The target, a bacterial HicA family toxin from a type II toxin-antitoxin system: MPLKPLHFREVIRKLEAAGFEEISQKGSHVKFGKSTDEGTLTAIVPRYREITIGTLGSILRQAGISVEEFNAL

The starting binder, an antibody Fv: VH: QVQLVQSGAEVKKPGASVKVSCKASGYIFKLYRIHWVRQAPGQGLEWMGYIFPLKGNTKYNEKFKGKATMTSDTSASTAYMELSSLRSDDTAVYYCARDNYLTWALDYWGQGTTVTVSS VL: DIVMTQSPSTLSASVGDRVTITCKASQSVDIDVAWYQQKPGKAPKLLISDASNLASGVPSRFSGSGSGTEFTLTISSLQPDDFATYFCQQNGITPWTFGQGTKLEIK

Predicted structure:
Amino acid sequence: MPLKPLHFREVIRKLEAAGFEEISQKGSHVKFGKSTDEGTLTAIVPRYREITIGTLGSILRQAGISVEEFNAL
Amino acid sequence: QVQLVQSGAEVKKPGASVKVSCKASGYIFKLYRIHWVRQAPGQGLEWMGYIFPLKGNTKYNEKFKGKATMTSDTSASTAYMELSSLRSDDTAVYYCARDNYLTWALDYWGQGTTVTVSS
Amino acid sequence: DIVMTQSPSTLSASVGDRVTITCKASQSVDIDVAWYQQKPGKAPKLLISDASNLASGVPSRFSGSGSGTEFTLTISSLQPDDFATYFCQQNGITPWTFGQGTKLEIK
């Protein structure tokens, strides 16, 4: 199932469902983190009402989440 | 049909702790964040933080870090907030509320729990 | 922290009046504003989300508008049930913050 553009709130909800927590904010961007045995994963989410597929792909790569995993969240 | 029912009023002495419960029904508890909001007597509303029961992850208002501890029990569909080292200025009504994951507005509220701290 | 400043703090009005309550954010919160109604001894009730979206079951005489730093809640024709305290809240940037409240009293 391919990615589709999403509202930033839904992206944040999915990251939180994957165990990420808000660390910090700067301007229109929110940084999320998740501690793992191998270190801390981080992802940066812009507070846009529509996050494009390209930006979403970058977020997922930062978070270490596959498209399949993300769509199931 | 969504309901949040909180534990009853508490009277505590300074230095004690209190744990307020918030039992949810009418929706899938683990999929929605539960927020805590306080209201001191005659005062406005103050956001304390939330818990996301699915993974137990939290976000606190920095003002309440060290004072409040938020937990949940998914099997009981219940969120908890513990206040430690109580002082008289912790006297307030404490509300739990569910957010709407699309708007993040607080769409359903518990009835409130009055915590009174007096010597 | 983003400060939400409501005006007026107290408003006296009569049944049938059109009333407007204003909320000003100390920095832009886009449209991430909600409005709540609270009656004495009761929990707050959601009225408006996303600055202008009427919550389910809320009478159409309530409306919201605004974006950025200035927001309004309007009651087009005040009813007896509308005498309460009203709060705005920004929910875009943590910590989420409420305005100080506006008490709407019967004249």

The site centres on a target helix, with neighbouring strands and loops. Arg9, Arg13, Arg47 and Arg49 supply positive charge, while Glu10, Glu16, Glu21 and Glu22 supply negative charge. Phe8, Ile12, Ala17 and Gly19 offer surfaces for packing. Binder residues always carry a VH or VL label here, and unlabelled residues belong to the target. Numbering is sequential along each chain.

At the start, CDR-H2 covers the end of the helix and the stretch leading to Glu22, CDR-H3 lies along the helix, and VL aspartates pair with Arg9 and Arg49. Each trial mutates the best design so far, called the parent. All structures and all effects of mutations are computed predictions, not measurements.

## Trial 1: VH F52I+K55W

We examine predicted binding for VH F52I+K55W, and the result is a large loss relative to the parent. In the parent's CDR-H2, VH Phe52 rests against Glu16 and Ala17, and VH Lys55 against Ala17 and Gly19. The variant cannot be placed reliably, so its contacts are unknown. Isoleucine may be a poor substitute for a flat ring on the helix.

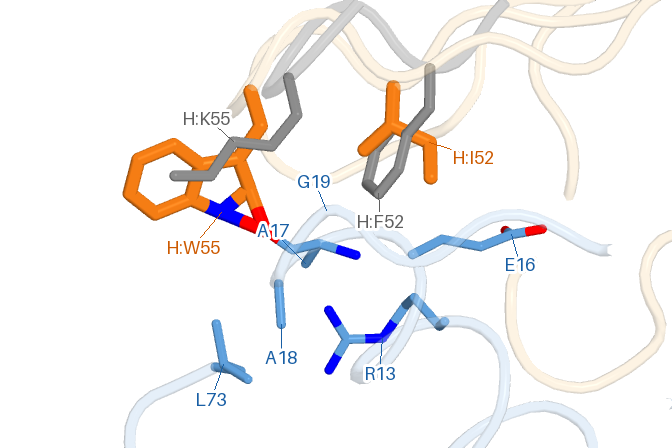
VH F52I+K55W near Glu16, Ala17 and Gly19, with old side chains gray, new ones orange and target residues blue. In every panel, a dashed line is a polar contact in that particular model; the text goes by what most predictions agree on, which may be fewer bonds.

## Trial 2: VH Y32D+K55W+N57F

The VH Y32D+K55W+N57F variant is predicted to be a better binder than the parent. In CDR-H1, VH Asp32 forms a salt bridge with Arg13, where tyrosine had no stable contact. VH Trp55 still covers Gly19 and adds hydrogen bonds to the backbone of Glu16 and Ala17. VH Phe57 exchanges asparagine's backbone hydrogen bonds for packing across Gly19, Phe20 and Glu21, while VH Tyr50 loses its hold on Glu16.

Glycine leaves the backbone exposed, which plausibly suits broad rings. K55W is tolerated here, casting suspicion on F52I in trial 1. All three mutations are carried forward.

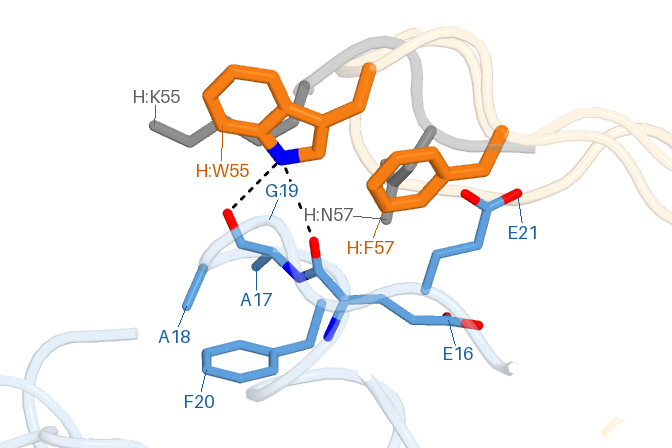
VH K55W+N57F beside the target stretch from Glu16 to Glu21.

## Trial 3: VH D32W+Y101E

According to the prediction, VH D32W+Y101E decreases binding. VH Trp32 only grazes Arg13, so that salt bridge is gone. In CDR-H3, VH Tyr101 lay against both Glu10 and Arg13, whereas glutamate keeps only Arg13. Repulsion from Glu10 may add to the cost.

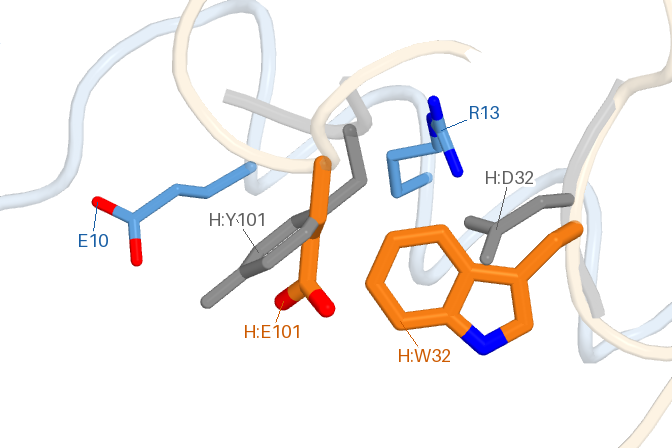
VH D32W+Y101E with Glu10 and Arg13.

## Trial 4: VH F57V + VL N91Q

For VH F57V + VL N91Q, the computed result is a large loss in binding. VH Phe57 spanned Gly19 to Glu21, and VL Asn91 in CDR-L3 only brushed Arg9. No dependable complex emerges for the variant. Valine is probably too short to replace the ring, though the glutamine may also contribute.

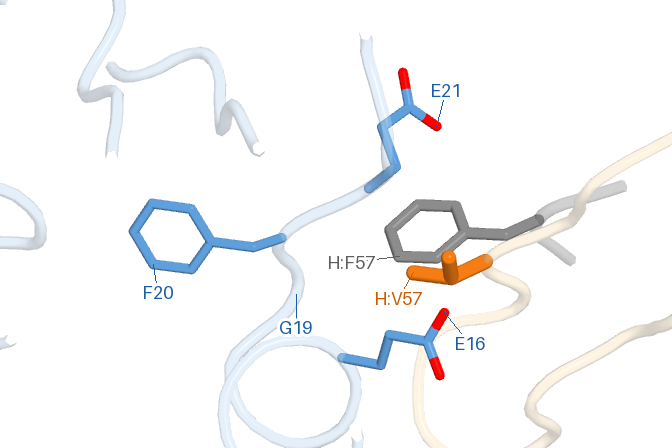
VH F57V with Glu16, Gly19, Phe20 and Glu21.

## Trial 5: VH T103D + VL D30W+D32E

The VH T103D + VL D30W+D32E variant is expected to bind worse than the parent. VH Asp103 loses the backbone hydrogen bond that threonine made with Arg9. In CDR-L1, VL Trp30 replaces a salt bridge to Arg49 with packing, and VL Ile31 loses contact with that arginine. VL Glu32 keeps the Arg9 bridge and also reaches Phe8 and Arg47, but these additions do not rescue the combination.

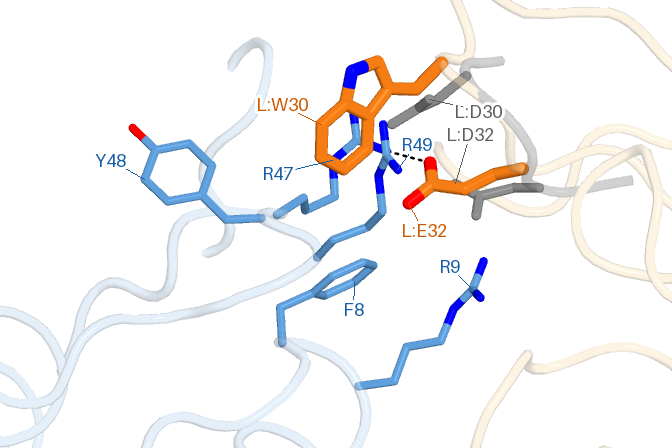
VL D30W+D32E with Phe8, Arg9, Arg47 and Arg49.

## Trial 6: VL D30G+D32W

As modelled, VL D30G+D32W weakens binding. The parent pairs VL Asp30 with Arg49 and VL Asp32 with Arg9. Glycine makes no lasting contact, and tryptophan lies against His7, Phe8 and Arg9 without offering a charge. The VH Asp32 bridge to Arg13 also disappears, although VL Thr94 gains hydrogen bonds to Gln25. This basic patch appears to prefer acids to bulk.

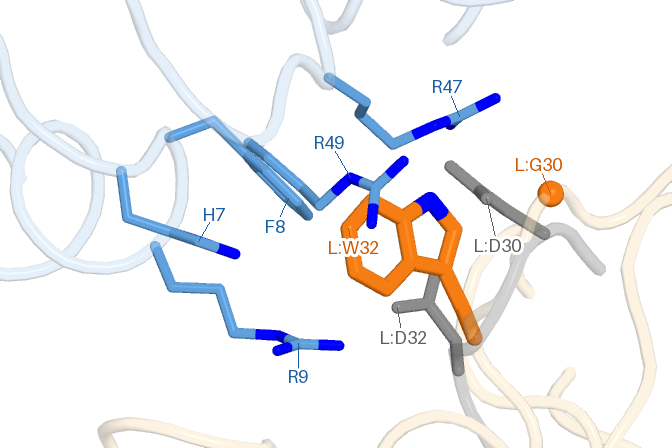
VL D30G+D32W with His7, Phe8, Arg9 and Arg49.

## Trial 7: VH D32Q+K59H+L102V

With VH D32Q+K59H+L102V, predicted binding shows a loss relative to the parent. VH Gln32 lets go of Arg13, and VH His59 touches Glu22 without lysine's salt bridge. VH Val102 retains the backbone hydrogen bond to Arg9 but no longer reaches Glu10. VH Asp99 also loses its bridge to Arg13, so poorer charge pairing is a reasonable explanation.

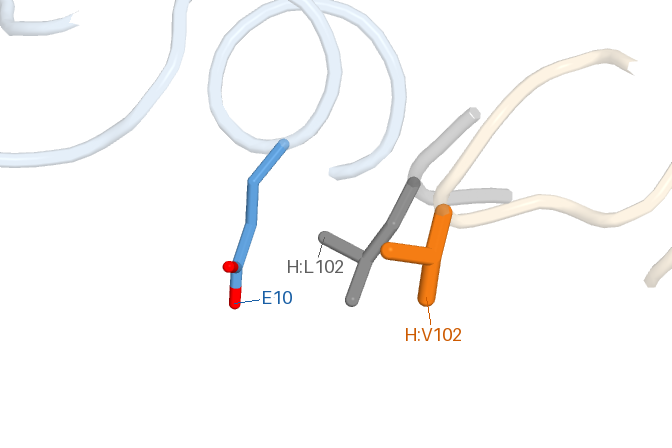
VH L102V beside Glu10.

## Trial 8: VH L31D + VL D32E

The VH L31D + VL D32E variant is a far worse predicted binder than the parent. VH position 31 only skims Arg13 with either side chain. VL Glu32 again keeps Arg9 and adds Phe8 and Arg47. Among other shifts, VH Phe57 moves off Gly19 and VH Asp99 loses Arg13. The contacts do not readily explain so large a drop, though both variants with VL Glu32 fare poorly, hinting that the shorter acid fits better.

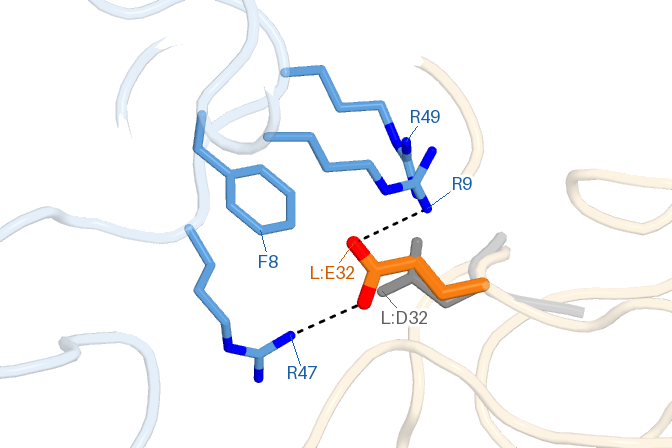
VL D32E with Phe8, Arg9, Arg47 and Arg49.

## Trial 9: VH F57I+Y101F+T103I

In the prediction, VH F57I+Y101F+T103I sharply decreases binding. The parent residues contact Gly19 through Glu21, Glu10 and Arg13, and Arg9, respectively, while the variant has no trustworthy placement. As in trial 4, a branched aliphatic residue replaces VH Phe57. This suggests that the ring matters, but neither trial isolates it.

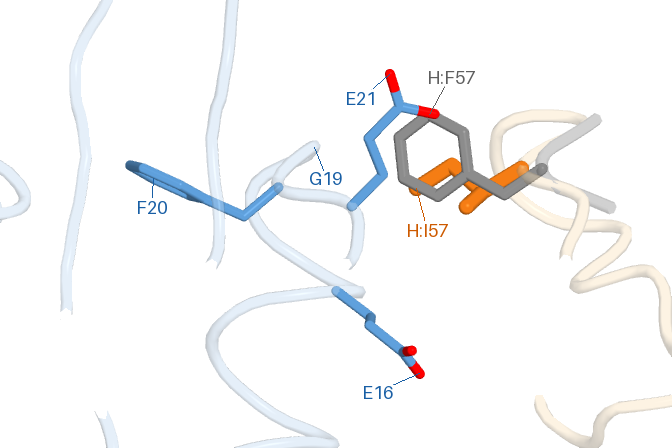
VH F57I with Glu16, Gly19, Phe20 and Glu21.

## Trial 10: VH W55Y + VL D30E

For VH W55Y + VL D30E, the outcome is a large loss in computed binding. Both mutations look conservative, yet the bound arrangement becomes uncertain. VH Trp55 hydrogen bonded to the backbone of Glu16 and Ala17, and VL Asp30 paired with Arg49. Tyrosine holds its donor in a different place from tryptophan and may be unable to bond there while covering Gly19.

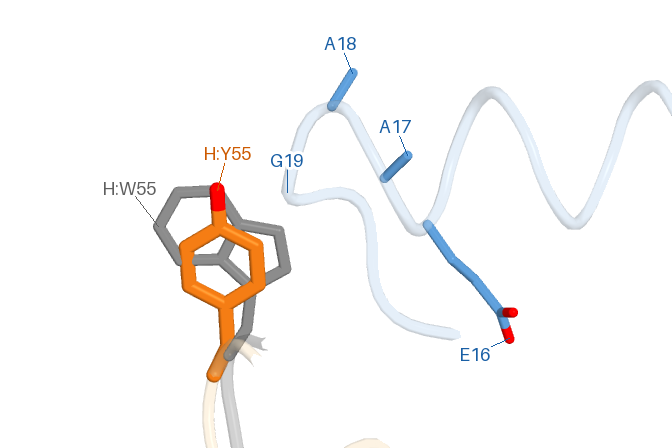
VH W55Y laid onto the parent's pose, with Glu16, Ala17, Ala18 and Gly19.

## Trial 11: VH D99Q+N100R + VL I31D

The VH D99Q+N100R + VL I31D variant is modelled as a much worse binder. In the parent, VH Asp99 bridges to Arg13, VH Asn100 sits at the edge of that arginine, and VL Ile31 leans on Arg49. The new contacts cannot be assigned. Removing an acid and adding a base near Arg13 could cause repulsion, and nonpolar packing on Arg49 may suffer too.

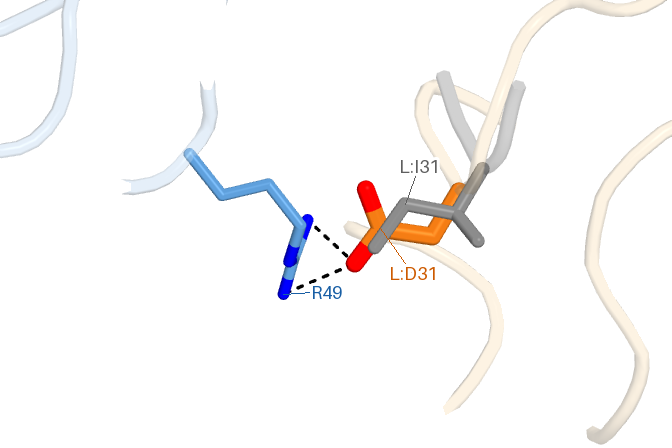
VL I31D beside Arg49.

## Trial 12: VH R33Y + VL I93H

According to the calculation, VH R33Y + VL I93H greatly reduces binding. VH Arg33 forms a salt bridge with Glu16 despite lying close to the like-charged Arg13, and VL Ile93 hardly meets Gln25. The variant yields no credible complex. Losing the partner for Glu16 may outweigh any relief from repulsion.

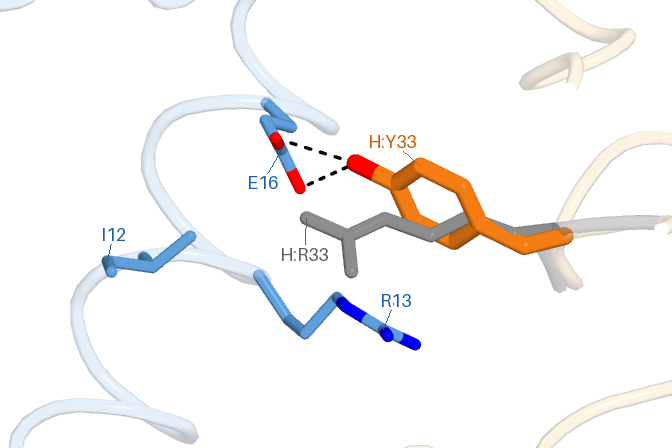
VH R33Y with Ile12, Arg13 and Glu16.

## Trial 13: VH T58N+W104D

Predicted binding for VH T58N+W104D falls far below that of the parent. VH Thr58 has only marginal contact with Glu21, but VH Trp104 packs against Phe8, Arg9 and Ile12. With no reliable structure for the variant, we can only infer the cause: a small charged residue probably cannot replace an indole on this largely nonpolar patch.

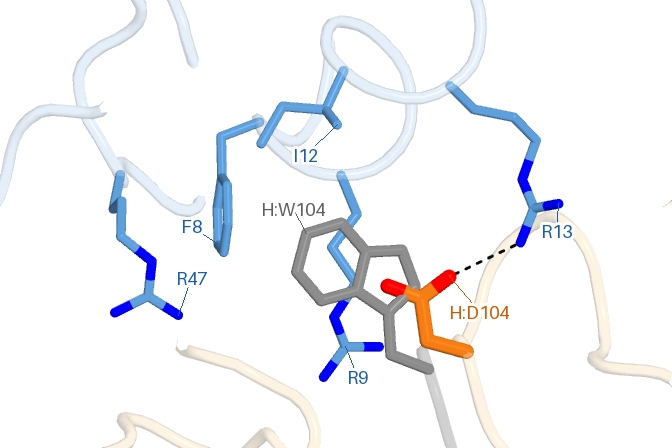
VH W104D with Phe8, Arg9 and Ile12.

## Trial 14: VH Y50R+N100D

The VH Y50R+N100D variant is predicted to be a far better binder than the parent. VH Tyr50 in CDR-H2 scarcely reached Glu16, whereas VH Arg50 forms a salt bridge with Glu22. VH Asp100 has no persistent target contact. Nearby, Arg13 loses both its bridge to VH Asp99 and its close approach to the like-charged VH Arg33. The new charge pair is an attractive explanation, but an indirect effect of N100D remains possible. Both mutations are carried forward.

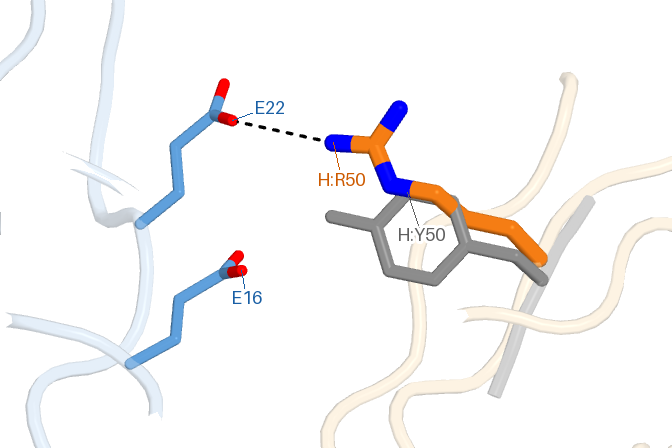
VH Y50R with Glu16 and Glu22.

## Trial 15: VH W55L+L102R+T103D

As modelled, VH W55L+L102R+T103D strongly decreases binding. VH Leu55 still covers Gly19, but its side chain cannot replace tryptophan's hydrogen bonds. VH Arg102 keeps the backbone bond to Arg9 while bringing positive charge near it. VH Asp103 loses its bond to Arg9, as in trial 5. Lost hydrogen bonds at both ends of the helix may account for the decline.

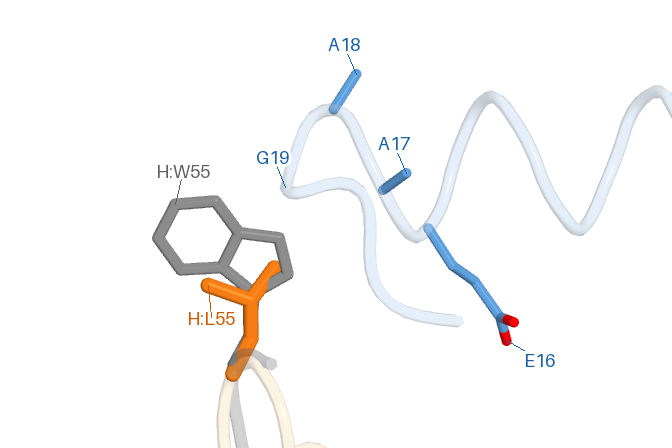
VH W55L with Glu16, Ala17, Ala18 and Gly19.

## Trial 16: VH L31Y + VL T94R+P95S

For VH L31Y + VL T94R+P95S, the result in predicted binding is about parity with the parent, which is retained. VH Tyr31 only grazes Arg13, as leucine did. In CDR-L3, VL Arg94 gains a backbone hydrogen bond to Gln25 where threonine had no stable contact, and VL position 95 stays unengaged. The modest change in contacts fits the outcome.

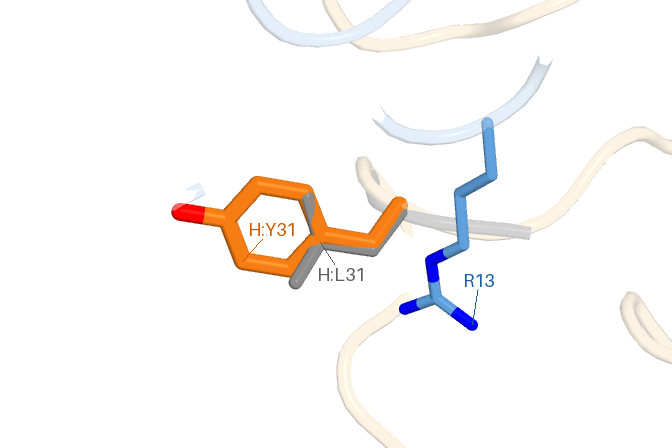
VH L31Y beside Arg13.

## Trial 17: VH L31Y + VL N91L+T94R

The VH L31Y + VL N91L+T94R variant is expected to bind better than the parent. VL Leu91 makes a backbone hydrogen bond with Arg9, which asparagine only brushed, and VL Arg94 now forms a salt bridge with Glu22. VH Arg50 switches from Glu22 to Glu16, and VH Tyr101 gains a hydrogen bond to Glu10. VH Asp32 and VH Arg33 lose their bridges, and VH Tyr31 has no steady partner.

Trial 16 shares two of these mutations, so the difference lies in adding VL Leu91, keeping VL Pro95, or both, perhaps through the shape of the loop. All three mutations are kept.

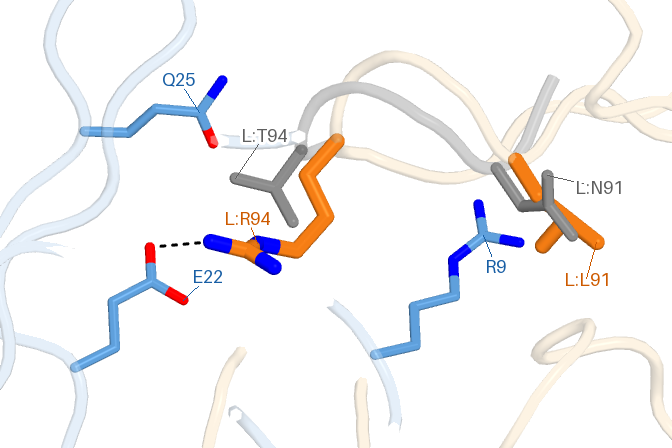
VL N91L+T94R with Arg9, Glu22 and Gln25.

## Trial 18: VH T58N+T103F + VL G92D

According to the prediction, VH T58N+T103F + VL G92D decreases binding. VH Asn58 remains at the fringe of Glu21, and VH Phe103 preserves the backbone bond to Arg9. VL Asp92 keeps glycine's backbone bond to Arg47, adding a salt bridge there and a backbone bond to Gln25. Further bridges appear elsewhere, but VH Tyr101 loses Glu10 and VH Leu102 loses His7. The contacts do not settle the cause, though disturbing CDR-H3 may cost more than the charge pairs return.

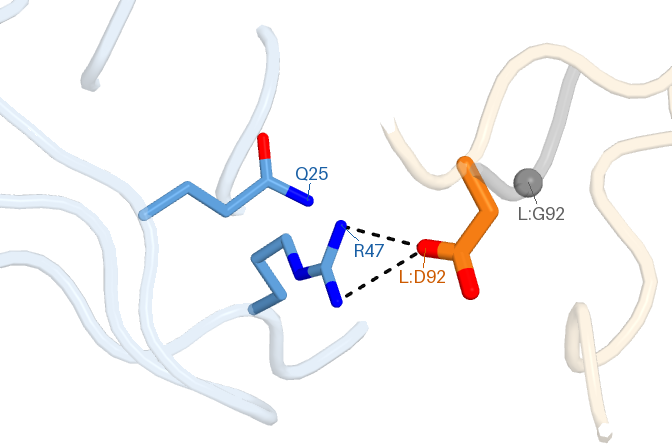
VL G92D with Gln25 and Arg47.

## What this target wants

The best design comes from trial 17 and is predicted to bind far better than the start. It carries VH L31Y+Y32D+Y50R+K55W+N57F+N100D and VL N91L+T94R.

Its sequence: VH: QVQLVQSGAEVKKPGASVKVSCKASGYIFKYDRIHWVRQAPGQGLEWMGRIFPLWGFTKYNEKFKGKATMTSDTSASTAYMELSSLRSDDTAVYYCARDDYLTWALDYWGQGTTVTVSS VL: DIVMTQSPSTLSASVGDRVTITCKASQSVDIDVAWYQQKPGKAPKLLISDASNLASGVPSRFSGSGSGTEFTLTISSLQPDDFATYFCQQLGIRPWTFGQGTKLEIK

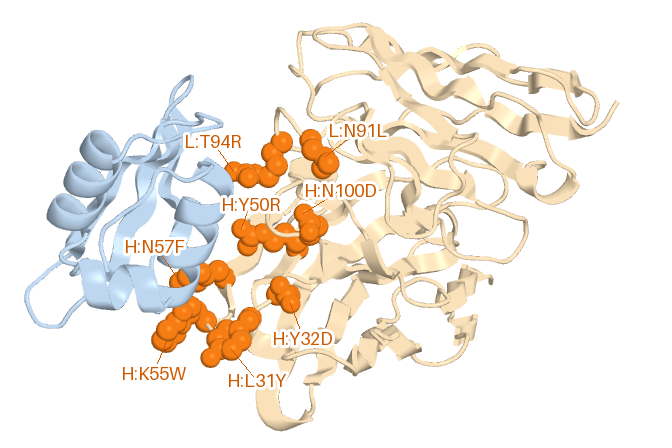
The final complex, with the target pale blue, the binder pale orange and side chains that differ from the start as orange spheres.

Because mutations were always combined, preferences at single positions are inferences. The predictions favor aromatic side chains over the helix end and the Gly19 loop: VH Phe52 and VH Phe57 for packing, and VH Trp55 for both packing and hydrogen bonds to the target backbone. Along the helix, they favor VH Trp104 against Phe8, Arg9 and Ile12, and VH Tyr101 against Glu10 and Arg13.

Around these rings, the predictions favor complementary charge, with VH Arg50 facing Glu16, VL Arg94 facing Glu22, and the short acid VL Asp32 between Arg9 and Arg49. VH Thr103 and VL Leu91 add backbone hydrogen bonds with Arg9, as VL Gly92 does with Arg47.

The predictions disfavor replacing the central rings with aliphatic or acidic residues, replacing the CDR-L1 aspartates, and putting an acid or a larger side chain at VH position 103. Extra salt bridges alone do not ensure better predicted binding, so the aromatic packing and backbone bonds are worth preserving as charge is added.